# Fitting a nanobody to a charged, partly hydrophobic helical surface

A surface that mixes hydrophobic side chains with charges of both signs poses a chemical problem: a binder must cover the nonpolar groups without burying a charge that has no partner. The target here, a DUF3263 domain-containing protein from Rhodococcus, presented such a site, mostly on helices. All structures and binding effects described here were inferred by computation, not observed in experiments.

Target sequence: MIDDSAIEDMRIIEFARQWLPYGGGTTGDLLVEFGMTPACYIARLDSILAGPTANQLDPNFRDDLRRFVSVRASRPAPTA

Starting nanobody: QVQLQESGGGLVQPGGSLRLSCAASGSIAGVPMVGWYRQAPGKQREPVAISPRGMAIQYAEPVKGRFTISRDNAQNKVYLQMNSLKPEDTAVYYCWLYLGFRSSESWGQGTQVTVSS

The predicted pose of the binder on its target:
């Protein structure tokens, strides 16, 4: 069954889709839209990518998103 | 601002079919998610069918196999085909668009679906 958590995950994915080409979105936008810190956002994306939703994403976007998360989850340093 | 108007609701017997339409006042081609929610008397509004771009369509478990969401980007319409209707499907059905962050969502006024013998 679709629930509020699944809808929120889809909103988070859409935020990522919009901002990934531009470096992933700002801390301010994450707080306003989702009430999340960047660390919480990365953790939430990692969780989404580990679940069944990942198989439903466009492959190019999924690969970009996994790379984005991998860099930030394992090394929380600024990226260029 | 996108405005939504539902139509196609009504009274139908169990086992019957209805097709709900949702007319949007602007383009839906780039809209990240479109969907249908419903609210039965005395219950919270619940999602029924969600079509996120770049992902598989999601249905609530009670309607899987019976309901089909679709859209016509050329005419800016979203549809819900409802087959094998049951009394438990009786509710006001709302069209919903998620427009993106900051301009988050748009809702229709709702259309009543009543399934009764």
């Amino acid at each position: 069954m679709i629930d509020d958590s699944a809808i929120e995950d889809m909103r988070i994915i859409e935020f990522a889709r919009q901002w990934l080409p531009y470096g992933g979105g700002t801390t301010g936008d994450l707080l306003v839209e989702f009430g999340m810190t960047p660390a919480c956002y990365i953790a939430r994306l990692d969780s989404i990518l580990a679940g069944p939703t990942a198989n439903q994403l466009d492959p190019n976007f999924r690969d970009d998103l996994r790379r984005f998360v991998s860099v930030r989850a394992s090394r929380p340093a600024p990226t260029a | 601002q996108v405005q939504l108007q539902e139509s196609g609701g009504g009274l139908v017997q169990p086992g019957g079919s209805l097709r709900l339409s949702c007319a949007a006042s602007g383009s839906i081609a780039g809209v990240p998610m479109v969907g249908w929610y419903r609210q039965a008397p005395g219950k919270q509004r619940e999602p029924v069918a969600i079509s996120p771009r770049g992902m598989a369509i999601q249905y609530a478990e009670p309607v899987k196999g019976r309901f089909t969401i679709s859209r016509d980007n050329a005419q800016n319409k979203v549809y819900l085909q409802m087959n094998s209707l049951k009394p438990e499907d009786t509710a006001v059905y709302y069209c919903w668009l998620y427009l993106g962050f900051r301009s988050s969502e748009s809702w229709g006024q709702g259309t009543q679906v009543t399934v009764s013998s």

Residues are numbered sequentially along each chain, not by an antibody scheme. Each trial mutated the baseline, the best design so far, within its complementarity-determining regions (CDRs).

## Trial 1: Gly54Asp + Tyr98Arg

Gly54 in CDR2 grazed target Arg17, Gln56, Leu57 and Asp58. Tyr98 in CDR3 lay against target Arg11 and Glu14 and hydrogen-bonded to Glu33. Predicted binding was far weaker, and the pair was discarded. No reliable complex emerged, although repulsion from target Asp58 and Arg11 was a possible cause.

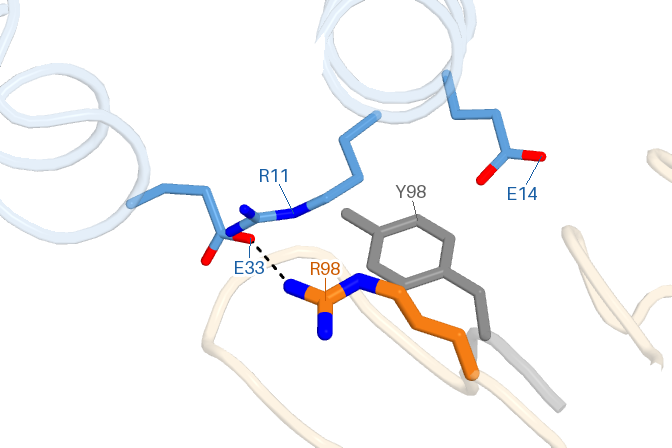
Tyr98Arg beside target Arg11, Glu14 and Glu33, with the old side chain gray, the new one orange and target residues blue. Here and below, any dashes link polar atoms that lie close in one sampled model; a bond that most other predictions lack is treated as absent in the text.

## Trial 2: Gly54Tyr + Ala56Ile

Gly54 made only glancing contacts, while nearby Ala56 rested on target Gln56. The variant scored above the starting design and became the baseline.

Tyr54 lay against target Ile13, Glu14 and Arg17 and hydrogen-bonded to the backbone of Met10. Main-chain hydrogen bonds joined Tyr54 to target Asp58 and Ile56 to target Gln56. Filling the space beside the former glycine probably helped outweigh losses elsewhere, including binder Tyr98's bond to target Glu33, but neither mutation was tested alone.

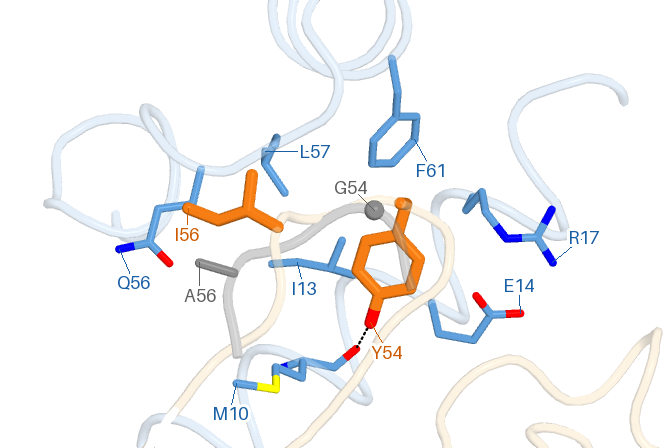
Gly54Tyr + Ala56Ile with target Met10, Ile13, Glu14, Arg17 and Gln56.

## Trial 3: Phe101Lys + Arg102Tyr

In CDR3, Phe101 now only brushed target Glu33, with which Arg102 made a backbone hydrogen bond. Predicted binding was essentially unchanged, so the baseline stood. Lys101 remained peripheral, while Tyr102 kept the bond and reached target Val32, apparently to little net effect.

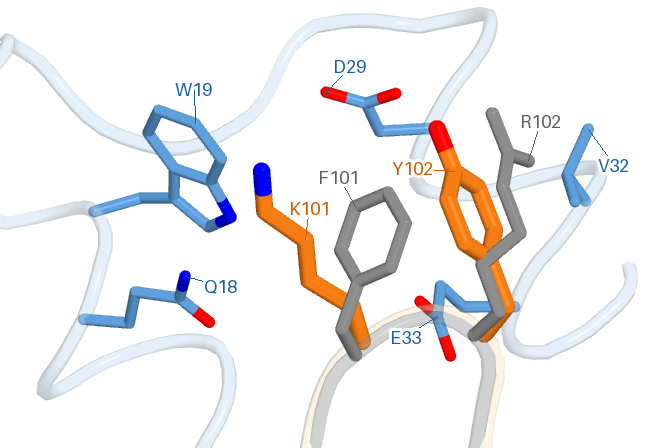
Phe101Lys + Arg102Tyr near target Asp29, Val32 and Glu33.

## Trial 4: Tyr59Phe + Tyr98Val

Tyr59 in CDR2 skimmed target Ile2, and Tyr98 covered target Arg11 and Glu14. The calculation disfavored the pair, which was dropped. Val98 reached only Arg11, and binder Tyr54 and Ile56 lost their main-chain bonds to target Asp58 and Gln56. Valine may have been too short to replace the ring, though Tyr59Phe could also have contributed.

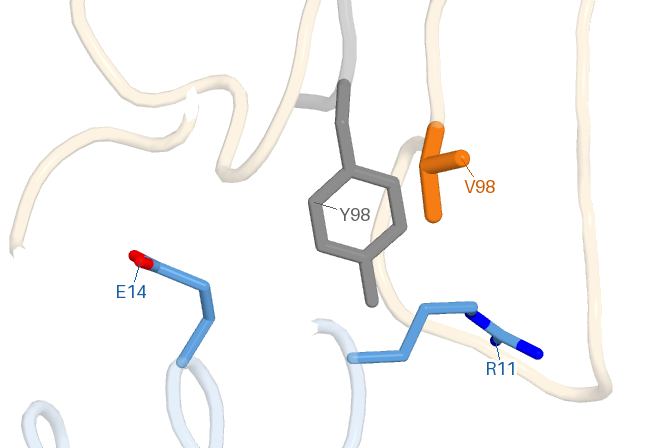
Tyr98Val with target Arg11 and Glu14.

## Trial 5: Phe101His + Glu105Asp

Phe101 scarcely met target Glu33, while Glu105, also in CDR3, formed a salt bridge with target Arg11. Predicted binding was improved, and both mutations were carried forward.

His101 nestled among target Phe15, Trp19, Asp29 and Glu33 and hydrogen-bonded to Gln18 and Trp19. Asp105 kept the salt bridge, and binder Arg102 gained one with target Asp29. A ring with polar nitrogens plausibly suited this partly aromatic, partly polar patch, although the shorter acid may have shared the credit.

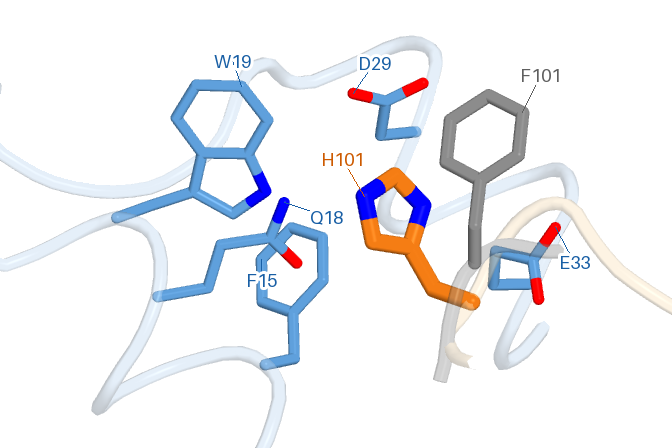
Phe101His among target Phe15, Gln18, Trp19, Asp29 and Glu33.

## Trial 6: Pro32Glu + Ile50Ala

Pro32 in CDR1 sat against target Glu14, and Ile50 in CDR2 against target Met10. The variant was expected to be a much weaker binder and was rejected. It could not be placed with confidence. An acid beside Glu14, reduced cover for Met10, or both may have been responsible.

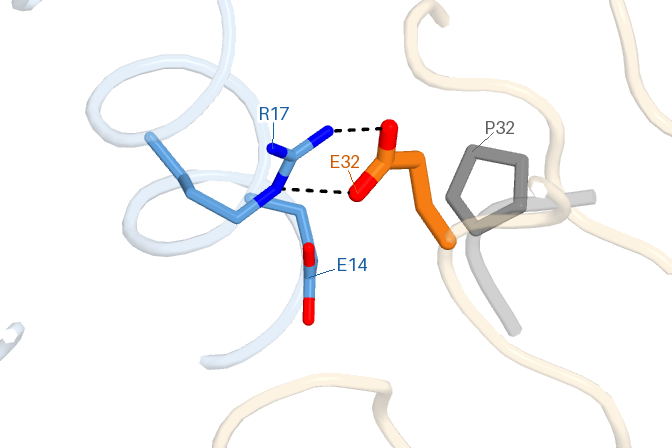
Pro32Glu near target Glu14 and Arg17.

## Trial 7: Tyr54Arg + His101Tyr

Tyr54 leaned on target Arg17 and Phe61, while His101 hydrogen-bonded to target Gln18 and Trp19. This design scored below the baseline and was set aside. Arg54 preserved the contacts but brought a positive charge close to Arg17. Tyr101 kept the bond to Trp19 and lost that to Gln18. Either change could have accounted for the decline.

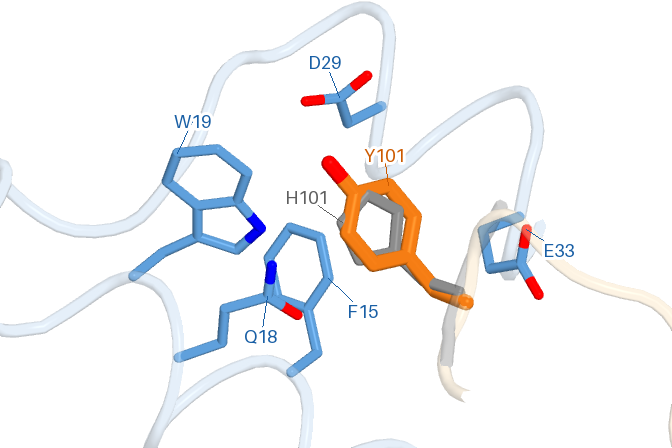
His101Tyr among target Phe15, Gln18, Trp19, Asp29 and Glu33.

## Trial 8: Pro52Ile + Tyr59Leu

Pro52 and Tyr59, both in CDR2, lightly touched target Met10 and Ile2, respectively. Predicted binding was sharply reduced, and the baseline was kept. No dependable binding arrangement was found. Such light contacts did not explain the loss; proline's rigid ring may have been shaping the loop.

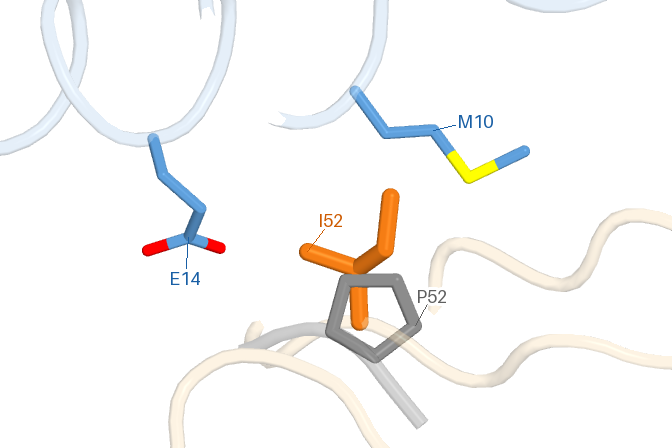
Pro52Ile beside target Met10 and Glu14.

## Trial 9: Ile56Ser + Gln58Tyr

Binder Ile56 and Gln58 both hydrogen-bonded to target Gln56, the former through its main chain, and Gln58 also contacted target Met10. The pair was strongly disfavored by the calculation and was not retained. With no credible complex to inspect, one possibility was that a smaller residue at 56 or a bulkier one at 58 upset these bonds.

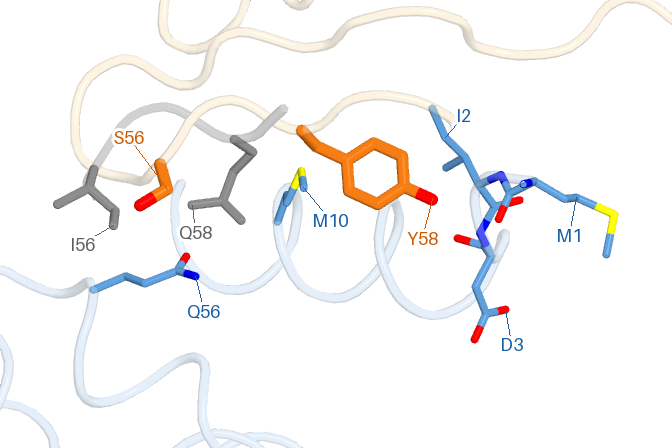
Ile56Ser + Gln58Tyr with target Ile2, Met10 and Gln56.

## Trial 10: Gln58Tyr + Trp96Glu

Gln58 spanned target Met10 and Gln56, while Trp96 in CDR3 just reached target Arg11. The variant scored far below the baseline and was discarded. Its placement was again uncertain. This cast further suspicion on Tyr58, although replacing a large aromatic ring with an acid could itself have disturbed CDR3.

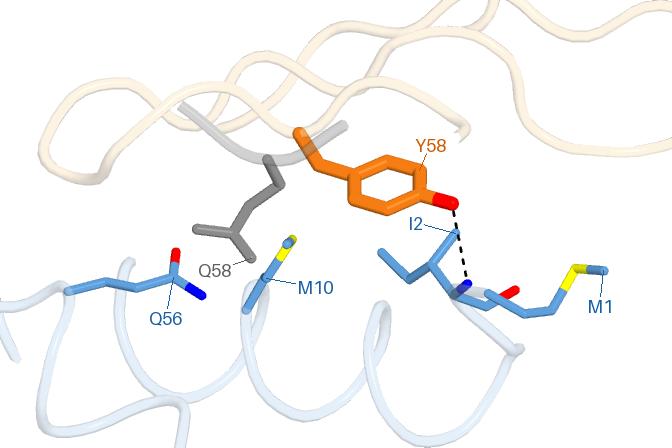
Gln58Tyr near target Met1, Ile2, Met10 and Gln56.

## Trial 11: Pro52Gln + Tyr59Lys

Pro52 and Tyr59 had only marginal contact with target Met10 and Ile2. Predicted binding was much weaker, leaving the baseline in place. No convincing complex formed. Polar glutamine had fared like nonpolar isoleucine, consistent with a conformational role for proline, though position 59 changed both times.

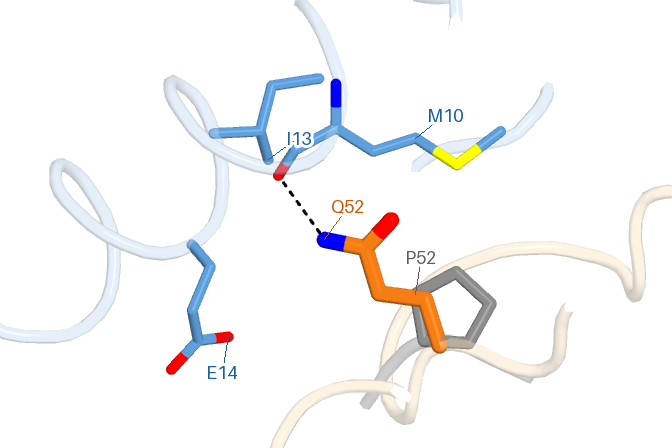
Pro52Gln with target Met10, Ile13 and Glu14.

## Trial 12: Tyr54Phe + Trp96Asn

Tyr54 contacted target Arg17 and Phe61 and shared a main-chain bond with Asp58; Trp96 grazed target Arg11. The calculation strongly disfavored the variant, and it was dropped.

Of those Tyr54 contacts, Phe54 kept only Arg17, while Asn96 stayed marginal and binder His101 lost its bond to target Gln18. The tyrosine hydroxyl may have positioned its ring, or tryptophan may have supported CDR3.

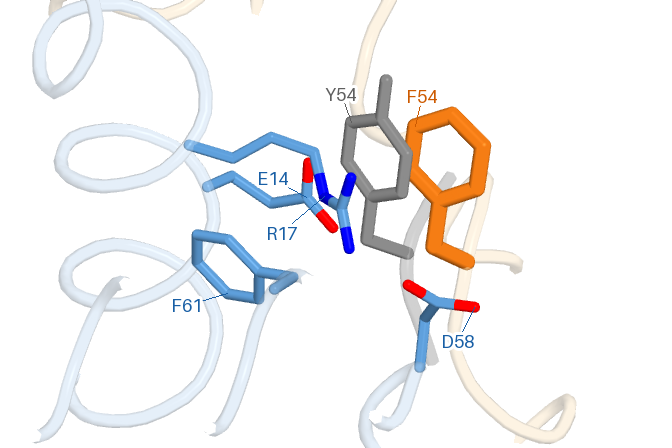
Tyr54Phe with target Glu14, Arg17, Asp58 and Phe61.

## Trial 13: Met33Trp + Trp96Tyr

Met33 in CDR1 lay across target Met10 and Arg11, the latter just within reach of Trp96. The design scored about level with the baseline and was not adopted.

Trp33 added contact with target Ile7, and Tyr96 hydrogen-bonded to Arg11, but binder His101 lost its packing against target Phe15, Trp19 and Asp29. Gains and losses may have cancelled.

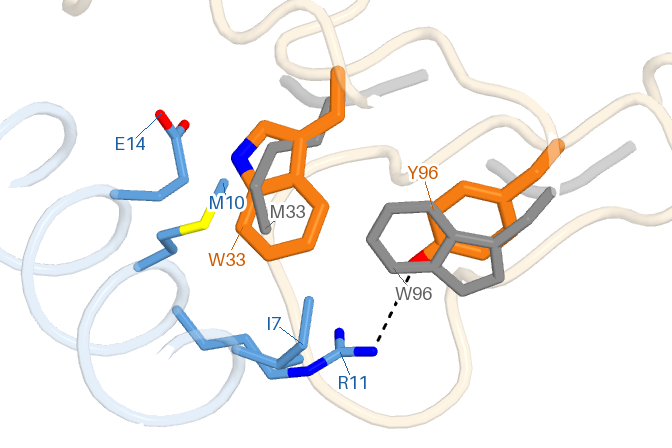
Met33Trp + Trp96Tyr beside target Ile7, Met10, Arg11 and Glu14.

## Trial 14: Pro52Asp + Arg53Val

Pro52 brushed target Met10, and its neighbor Arg53 sat near the like charge of target Arg17. Predicted binding was greatly reduced, and neither mutation was kept. The complex could not be modelled reliably. Any relief of repulsion was perhaps overwhelmed by losing proline or placing an acid near target Glu14.

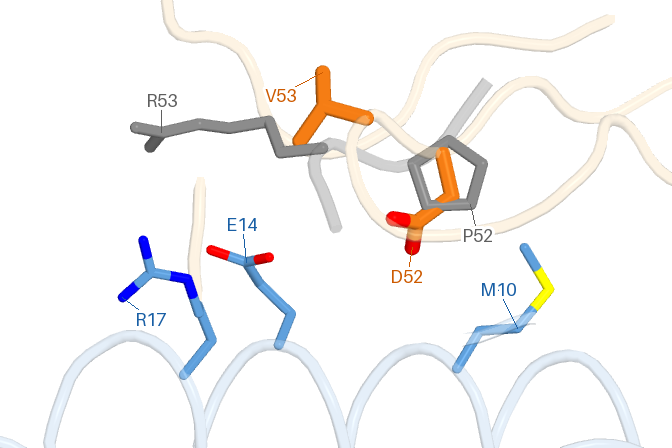
Pro52Asp + Arg53Val near target Met10, Glu14 and Arg17.

## Trial 15: Pro32Gln + Tyr59Phe

Pro32 rested on target Glu14, and Tyr59 skimmed target Ile2. A far weaker binder was predicted, so the baseline remained.

Gln32 kept the Glu14 contact and added a hydrogen bond to target Gln18, while Phe59 stayed peripheral. Binder Tyr54, however, lost its interactions with target Asp58 and Phe61. The new bond apparently failed to offset a shift in CDR2, which either mutation could have caused.

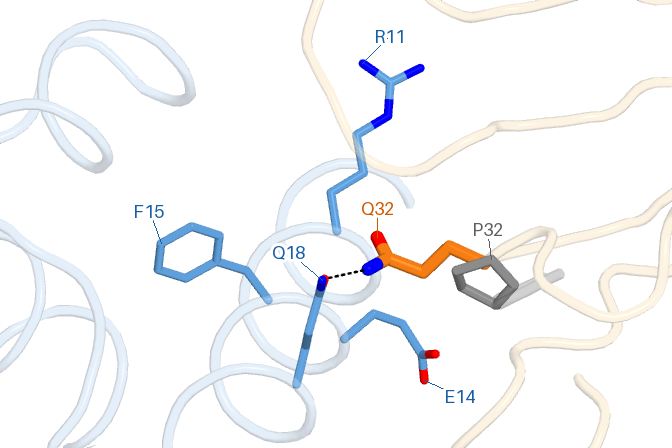
Pro32Gln with target Arg11, Glu14, Phe15 and Gln18.

## Trial 16: Ile57Pro + Tyr59Ile

Ile57 in CDR2 had no persistent target contact, and Tyr59 only grazed target Ile2. Predicted binding was stronger, and the pair entered the baseline.

Neither new residue gained contacts, but binder Pro52 settled against target Met10, and Tyr54 against target Met10 and Leu57. The benefit was probably indirect, perhaps because proline restricted the backbone or isoleucine altered its local packing.

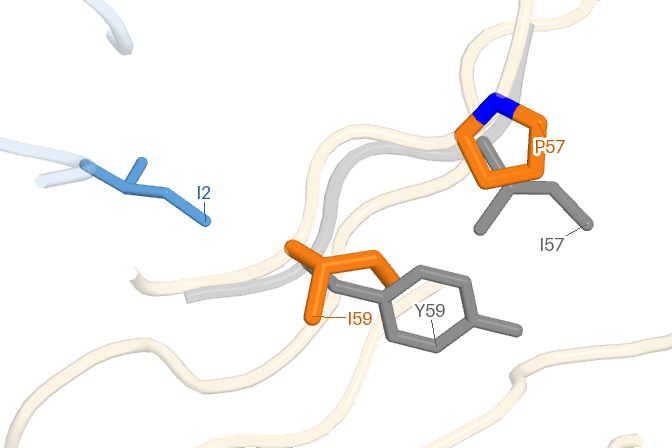
Ile57Pro + Tyr59Ile with target Ile2.

## The resulting design

The best design overall carried Gly54Tyr + Ala56Ile + Ile57Pro + Tyr59Ile + Phe101His + Glu105Asp. It scored far above the starting nanobody, and its interface was predicted with confidence.

Final sequence: QVQLQESGGGLVQPGGSLRLSCAASGSIAGVPMVGWYRQAPGKQREPVAISPRYMIPQIAEPVKGRFTISRDNAQNKVYLQMNSLKPEDTAVYYCWLYLGHRSSDSWGQGTQVTVSS

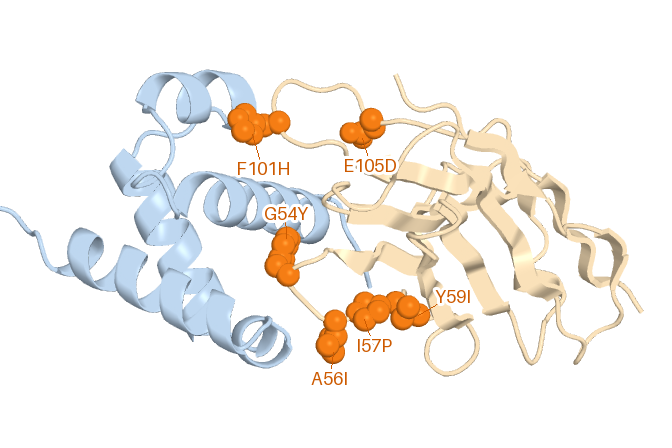
The whole final complex, with the target pale blue, the binder pale orange and side chains that differ from the start as orange spheres.

## What this target wants from a binder

Because mutations came in pairs, preferences at single positions remained inferences. In CDR2, the predictions favored tyrosine at 54, whose ring covered target Met10, Ile13, Glu14, Arg17, Leu57 and Phe61 while its hydroxyl bonded to the Met10 backbone. Binder Ile56 and Gln58 hydrogen-bonded to target Gln56, and Pro57 with Ile59 seemed to help indirectly. Nonpolar binder residues at 33, 47, 50 and 55 covered target Ile2, Ile7, Met10 and Leu57.

In CDR3, they favored aromatic residues at 96 and 98, near target Arg11, and a polar ring at 101, where histidine bonded to target Trp19. Complementary charges completed the interface, with binder Arg102 facing target Asp29 and binder Asp105 facing target Arg11.

The predictions disfavored designs that replaced binder Pro32 or Pro52, put tyrosine at 58, removed the ring at 96 or 98, or placed a charge or phenylalanine at 54. They favored adding contacts while preserving the residues likely to hold the loops in shape.